# Fitting a helical minibinder to a terminase

This site on a terminase from an unclassified Bradyrhizobium mixes helix, strand and loop, with oily side chains lying close to charged ones. The chemical problem is to cover the oily surface while giving nearby charges either a partner or access to water.

Target sequence: MAAEKPIPLVTYRPETAPEPPPQLDVIGSELWHGIVGEWDIADRAGRALLEQACAAYSMAERLRRQIAVDGDLIETGNGVGMKLNPMIMAEISARSLVARLLGRLGVLDTEPKRGPGRPPKPGGW

Starting binder, a 67-residue minibinder: MDADDQIREFERAVEEMARLARRVSEEEFRRRAEEILDSTPGFDETMRRYLERLMEALLRRMRERER

In silico complex, binder last:
């Protein structure tokens, strides 16, 4: 992985950003990379929470796509009425879980810091 | 409002819109559905989007029934 930037530290990193767990799909891995690129999450519990948040995010995105295919309202089994697509409640619950887990990680704050060994991201700017 | 409260309020709003759509006129439904959207400050953007889409879908069905 090429370290970003024109700084001579491109080959010196005091830490390496953790790789996404292999069970995350592309969508979940995109959120993972975004978070670990800005925040130092060095502890095992923090990374477990992050994995859960990324998985919930991927589920929410996949649900949104399926709702766009299936529609917001679904006909009842007898064909007389309509009900809300149950995937909508599932998407909303998943997004709420993402927000809760990211909040527990502290990454919704403006300062990208975590733990006693919290290394700053190079460049700052 | 915490996230669990937001979800419960969203569910209540969905149920209330569905009940109104079966019980009141189109004009009364529109007025009351918009009040639900405006009076619940805890809805996030996704919730508001789905409630707005639900309101429009219910209005279309009410118009079809009244023809």
């Amino acid at each position: 992985m090429a370290a970003e930037k024109p700084i001579p530290l491109v080959t010196y990193r005091p830490e390496t950003a953790p790789e996404p767990p292999p069970q995350l799909d592309v969508i979940g891995s995109e959120l993972w990379h975004g978070i670990v690129g800005e925040w130092d999450i060095a502890d095992r519990a923090g990374r477990a929470l992050l994995e859960q948040a990324c998985a919930a995010y991927s589920m929410a995105e996949r649900l949104r796509r399926q709702i766009a295919v299936d529609g917001d309202l679904i006909e009842t089994g007898n064909g007389v009425g309509m009900k809300l697509n149950p995937m909508i409640m599932a998407e909303i619950s998943a997004r709420s879980l993402v927000a809760r887990l990211l909040g527990r990680l502290g990454v919704l704050d403006t300062e990208p810091k975590r733990g006693p060994g919290r290394p700053p991201k190079p460049g700052g700017w | 409002m915490d996230a669990d409260d937001q979800i419960r309020e969203f569910e209540r709003a969905v149920e209330e819109m569905a009940r109104l759509a079966r019980r009141v006129s189109e004009e009364e439904f529109r007025r009351r559905a918009e009040e639900i959207l405006d009076s619940t400050p805890g809805f996030d953007e996704t919730m508001r989007r789905y409630l707005e889409r639900l309101m429009e879908a219910l209005l279309r069905r009410m118009r079809e029934r009244e023809r």

All structures here are computed, so every effect on binding is a prediction rather than a measurement. Each design adds one mutation to the incumbent, the best binder so far, and is judged against it.

## Helix 1 and the target's helical face

With A3F, is binding tightened or loosened? Loosened, the prediction says. The binder's Ala3 only grazes the target's Ser96 and Arg100, whereas Phe3 lies against Ile92, Ser93 and Ser96. The added contact brings no reward, perhaps because a large ring suits this partly polar edge poorly.

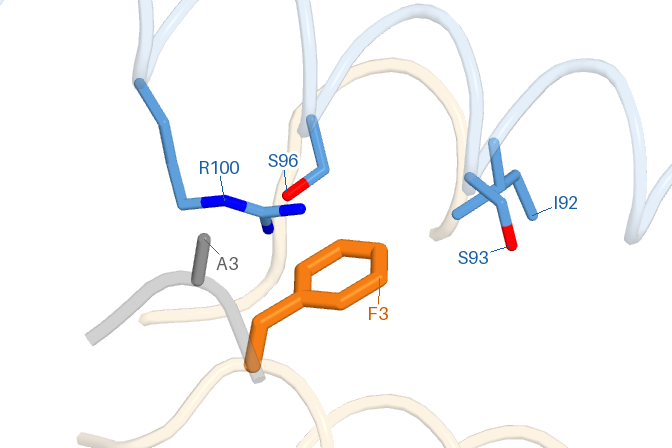
A3F beside the target's Ile92, Ser93, Ser96 and Arg100, with the old side chain gray, the new one orange and target residues blue. The close-ups each come from a single predicted structure, whose polar contacts are dashed; the text follows the consensus of the predictions, so the two can differ.

Does E11L make the binder stick better? No, predicted binding is worse. The binder's Glu11 rests against the target's Met89, and so does Leu11. Leucine seems a natural partner for methionine, and the contacts do not explain the loss.

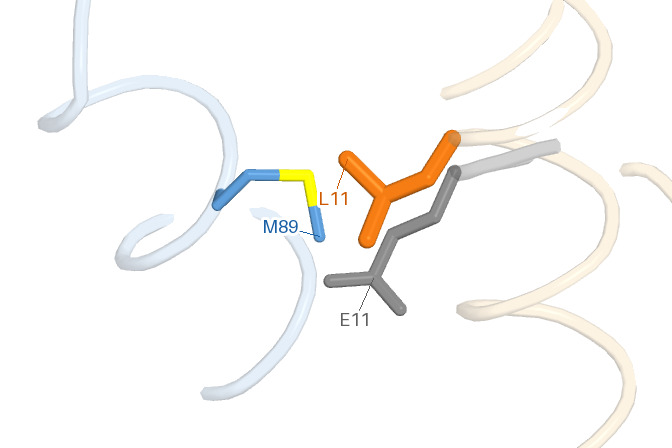
E11L with the target's Met89.

Would you expect D4N to loosen the binder's hold? No, the modelled hold is about the same. The binder's Asp4 forms a salt bridge with the target's Arg100, while neutral Asn4 keeps no lasting contact. The bridge appears dispensable, as water-exposed ion pairs often are.

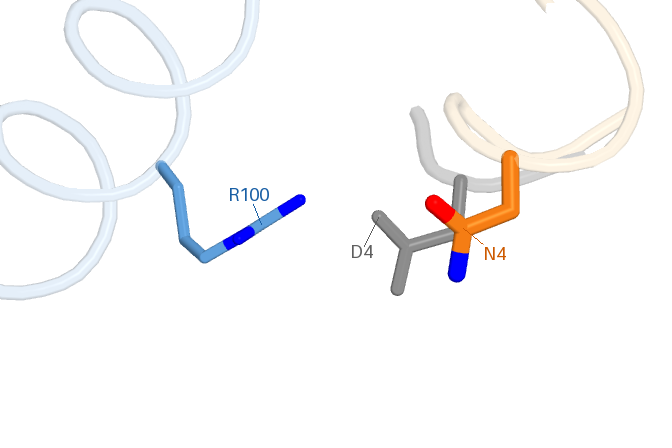
D4N with the target's Arg100.

## Along helix 3

Is the design a worse binder than the incumbent after M47K? No, it is predicted to bind about as well. Both Met47 and Lys47 of the binder lean on the target's Ile92. Lysine's carbon chain can probably stand in for methionine while its charged tip reaches water.

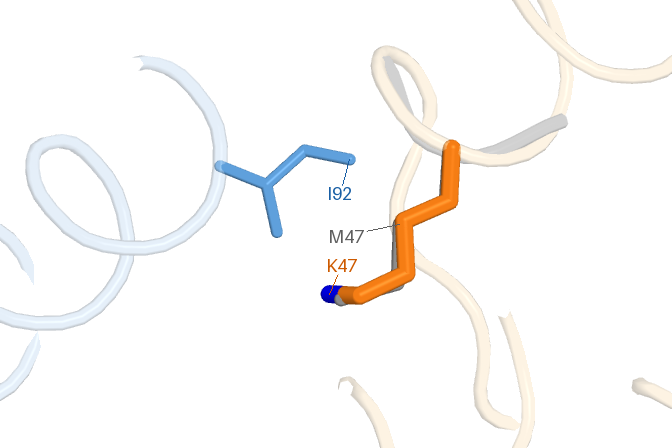
M47K with the target's Ile92.

Does R61F improve or worsen binding? It worsens predicted binding sharply. The binder's Arg61 lies against the target's Met82, but with Phe61 the complex cannot be modelled reliably. A rigid, uncharged ring may be a poor substitute for a flexible, charged chain here.

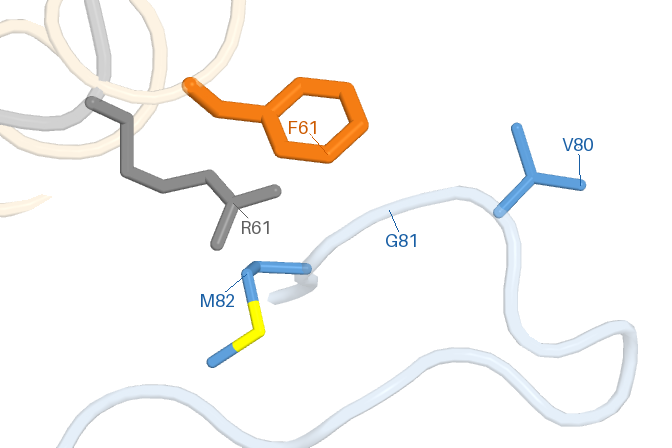
R61F near the target's Val80, Gly81 and Met82.

Does T46S improve complementarity at the interface? No, computed binding is far worse. The binder's Thr46 sits against the target's Arg95, and the serine version finds no dependable placement. Serine keeps the hydroxyl but lacks the methyl group, which may matter for fit, though the contacts alone hardly explain so large a drop.

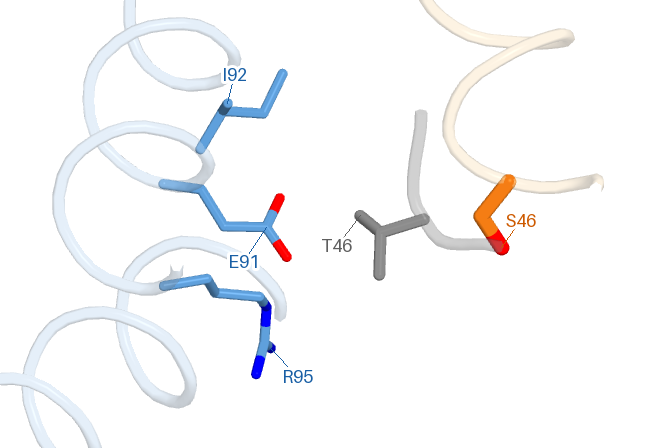
T46S near the target's Glu91, Ile92 and Arg95.

## Opposite Met89, Asp72 and Leu73

With E11I, does binding tighten or loosen? It is predicted to loosen greatly. The binder's Glu11 touches the target's Met89, but with Ile11 the binding arrangement becomes uncertain. Since leucine also loses ground, this position may prefer a polar tip, and isoleucine's branch near the backbone could add a problem of shape.

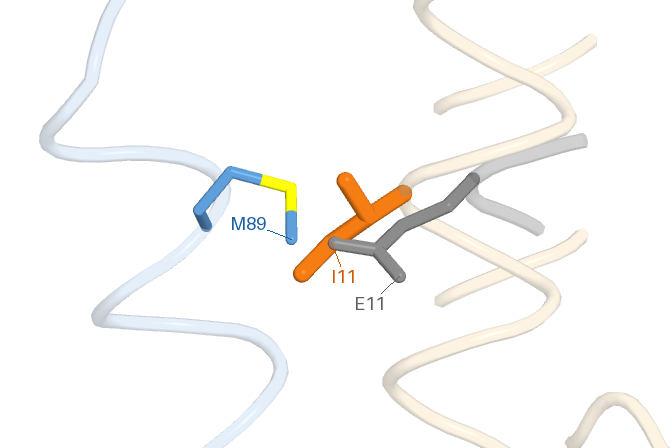
E11I with the target's Met89.

Does R53E help the binder stick? No, it makes modelled binding much worse. The binder's Arg53 lies along the target's Asp72 and forms a salt bridge with it, whereas the glutamate design has no trustworthy docked position. Reversing the charge probably turns attraction into repulsion.

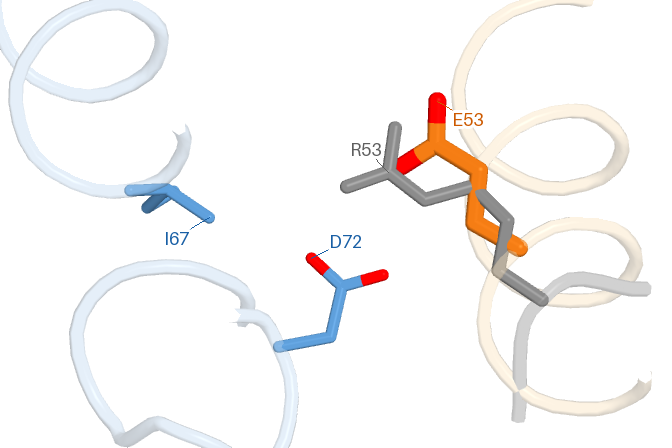
R53E near the target's Ile67 and Asp72.

Would you expect L54I to weaken the hold? No, it tightens the predicted hold. The binder's Leu54 and Ile54 both meet the target's Leu73, and elsewhere the binder's Ile7 gains contact with the target's Met89. Moving the side chain's branch may let the helices settle more snugly. This design becomes the incumbent, and L54I is carried forward.

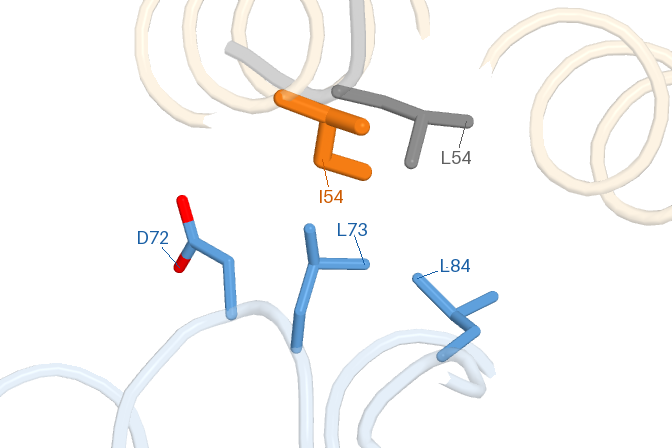
L54I near the target's Asp72, Leu73 and Leu84.

## Helix 1 from Leu84 to Ser96

Does F10R leave a worse binder than the incumbent? Yes, far worse by prediction. The binder's Phe10 nestles among the target's Leu84, Ile88, Met89 and Ile92, and with Arg10 no convincing complex emerges. Putting a charge in this oily patch probably costs hydration without supplying a partner.

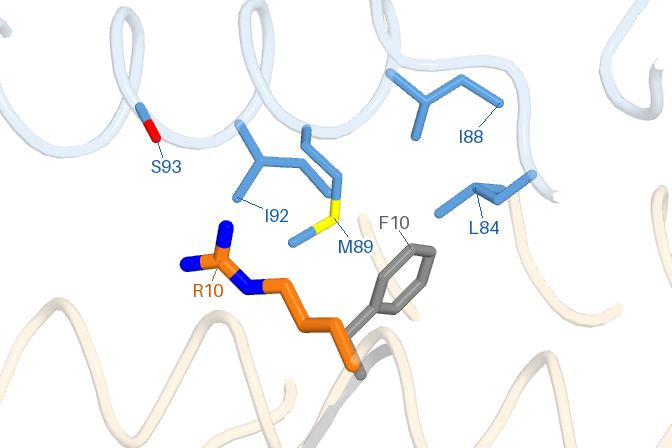
F10R laid onto the earlier design's pose, with the target's Leu84, Ile88, Met89, Ile92 and Ser93.

Does I7V strengthen or weaken binding? It weakens computed binding. The binder's Ile7 fits against the target's Met89, Ile92 and Ser93, while Val7 only brushes Met89 and Ser93. Valine is one carbon smaller and seems to lack the reach.

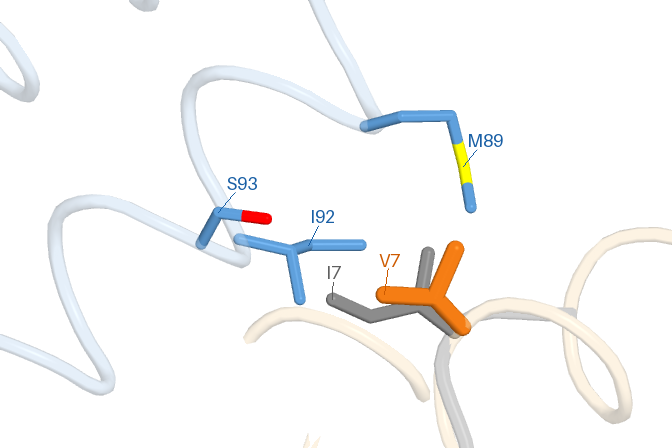
I7V with the target's Met89, Ile92 and Ser93.

Does A3S make a better match to the target? No, predicted binding is essentially unchanged. Where the binder's Ala3 skims the target's Ser96 and Arg100, Ser3 forms a hydrogen bond to Ser96. That bond may merely replace one to water. Set beside A3F, this suggests that small residues suit the position.

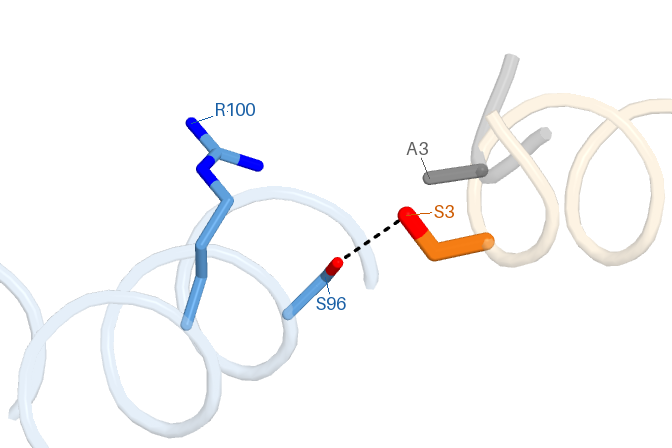
A3S with the target's Ser96 and Arg100.

With F10I, is the grip tighter or looser? Much looser, according to the prediction. The binder's Phe10 spans the target's Leu84, Ile88, Met89 and Ile92, but the isoleucine design cannot be placed with any assurance. Hydrophobicity alone appears insufficient, so the ring's size and flat shape probably matter.

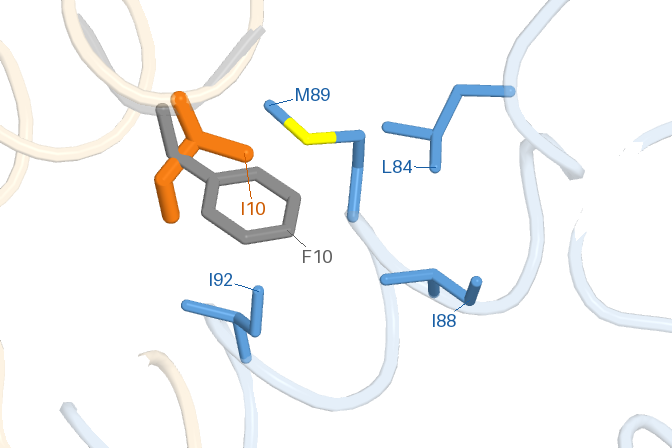
F10I laid onto the earlier design's pose, with the target's Leu84, Ile88, Met89 and Ile92.

Does F10E make the binder stick better? No, predicted binding falls steeply. The binder again loses the ring that covers the target's Leu84, Ile88, Met89 and Ile92, and the modelled complex is unreliable. With either charge and a smaller hydrophobe all faring badly, the likeliest shared cause is loss of that broad nonpolar surface.

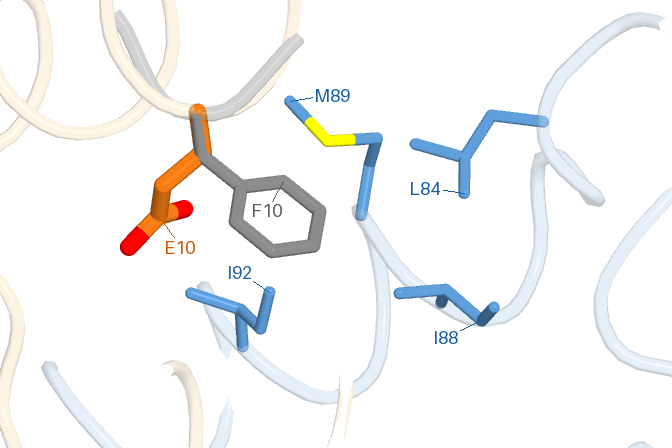
F10E laid onto the earlier design's pose, with the target's Leu84, Ile88, Met89 and Ile92.

## Around the strand bearing Met82

Would you expect R61K to loosen the hold? No, the computed hold stays about level. In the incumbent, the binder's Arg61 touches the target's Met82 and also forms a salt bridge with Glu75. Lys61 keeps the bridge but loses the Met82 contact. Taken with R61F, this suggests that a flexible positive side chain matters more than covering methionine.

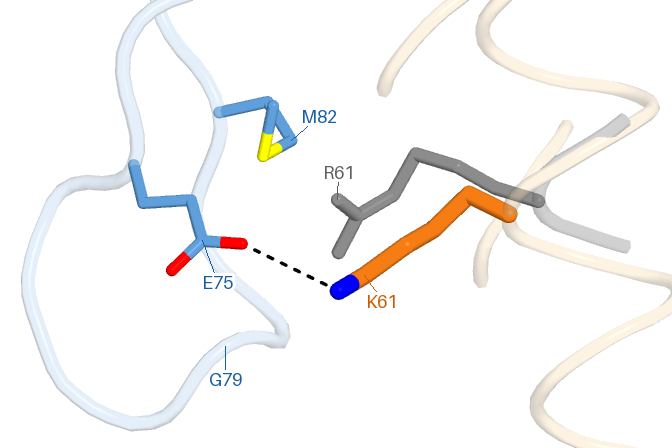
R61K near the target's Glu75, Gly79 and Met82.

Is the design a worse binder than the incumbent after A18I? No, it is predicted to bind far better. The binder's Ala18 makes no sustained contact, whereas Ile18 reaches the target's Leu73, Met82 and Lys83. The larger hydrophobe probably fills vacant space against the strands, extending the buried surface. This design becomes the incumbent.

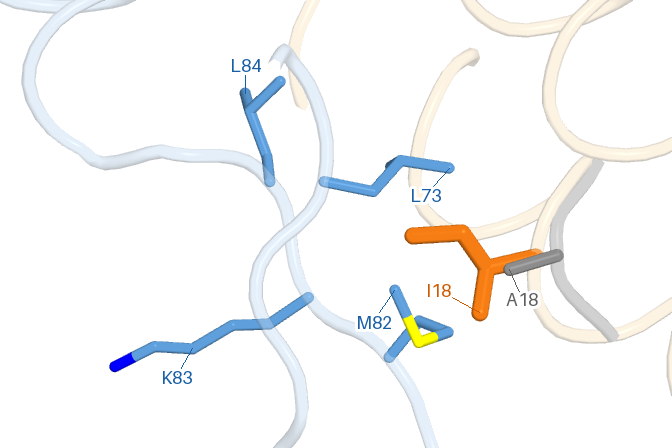
A18I near the target's Leu73, Met82, Lys83 and Leu84.

## The resulting complex

The best design overall combines L54I and A18I. It is predicted to bind far better than the starting binder, and its interface is modelled with confidence.

Final sequence: MDADDQIREFERAVEEMIRLARRVSEEEFRRRAEEILDSTPGFDETMRRYLERIMEALLRRMRERER

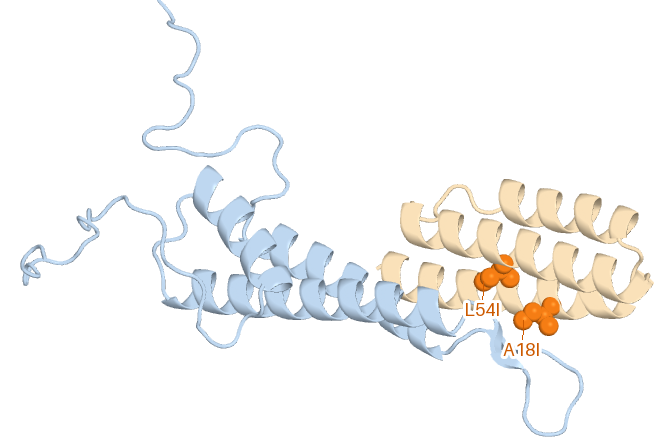
The whole final complex, with the target pale blue, the binder pale orange and the side chains that differ from the start as orange spheres.

## What this target wants

The predictions favor well-fitted hydrophobic cover over two neighboring regions. On the target's helical face, around Ile88, Met89 and Ile92, they favor the binder's Phe10 and Ile7. On the strands, they favor the binder's Ile18 against Leu73, Met82 and Lys83, and Ile54 against Leu73. The binder's Val14, Tyr50 and Leu58 also contact the target, with Tyr50 hydrogen-bonding to Glu91, but none is tested by mutation.

Around this core, the predictions favor the binder's Arg53 opposite the target's Asp72, arginine or lysine at binder position 61, Thr46 against the target's Arg95, and Glu11 beside the target's Met89. The binder tolerates serine at 3, asparagine at 4 and lysine at 47.

The changes to avoid in the binder, by these predictions, are charge or a smaller hydrophobe at 10, trimming at 7 or 46, negative charge at 53, phenylalanine at 3 or 61, and leucine or isoleucine at 11. Added hydrophobic bulk appears to pay where it fills a gap against the target's nonpolar surface.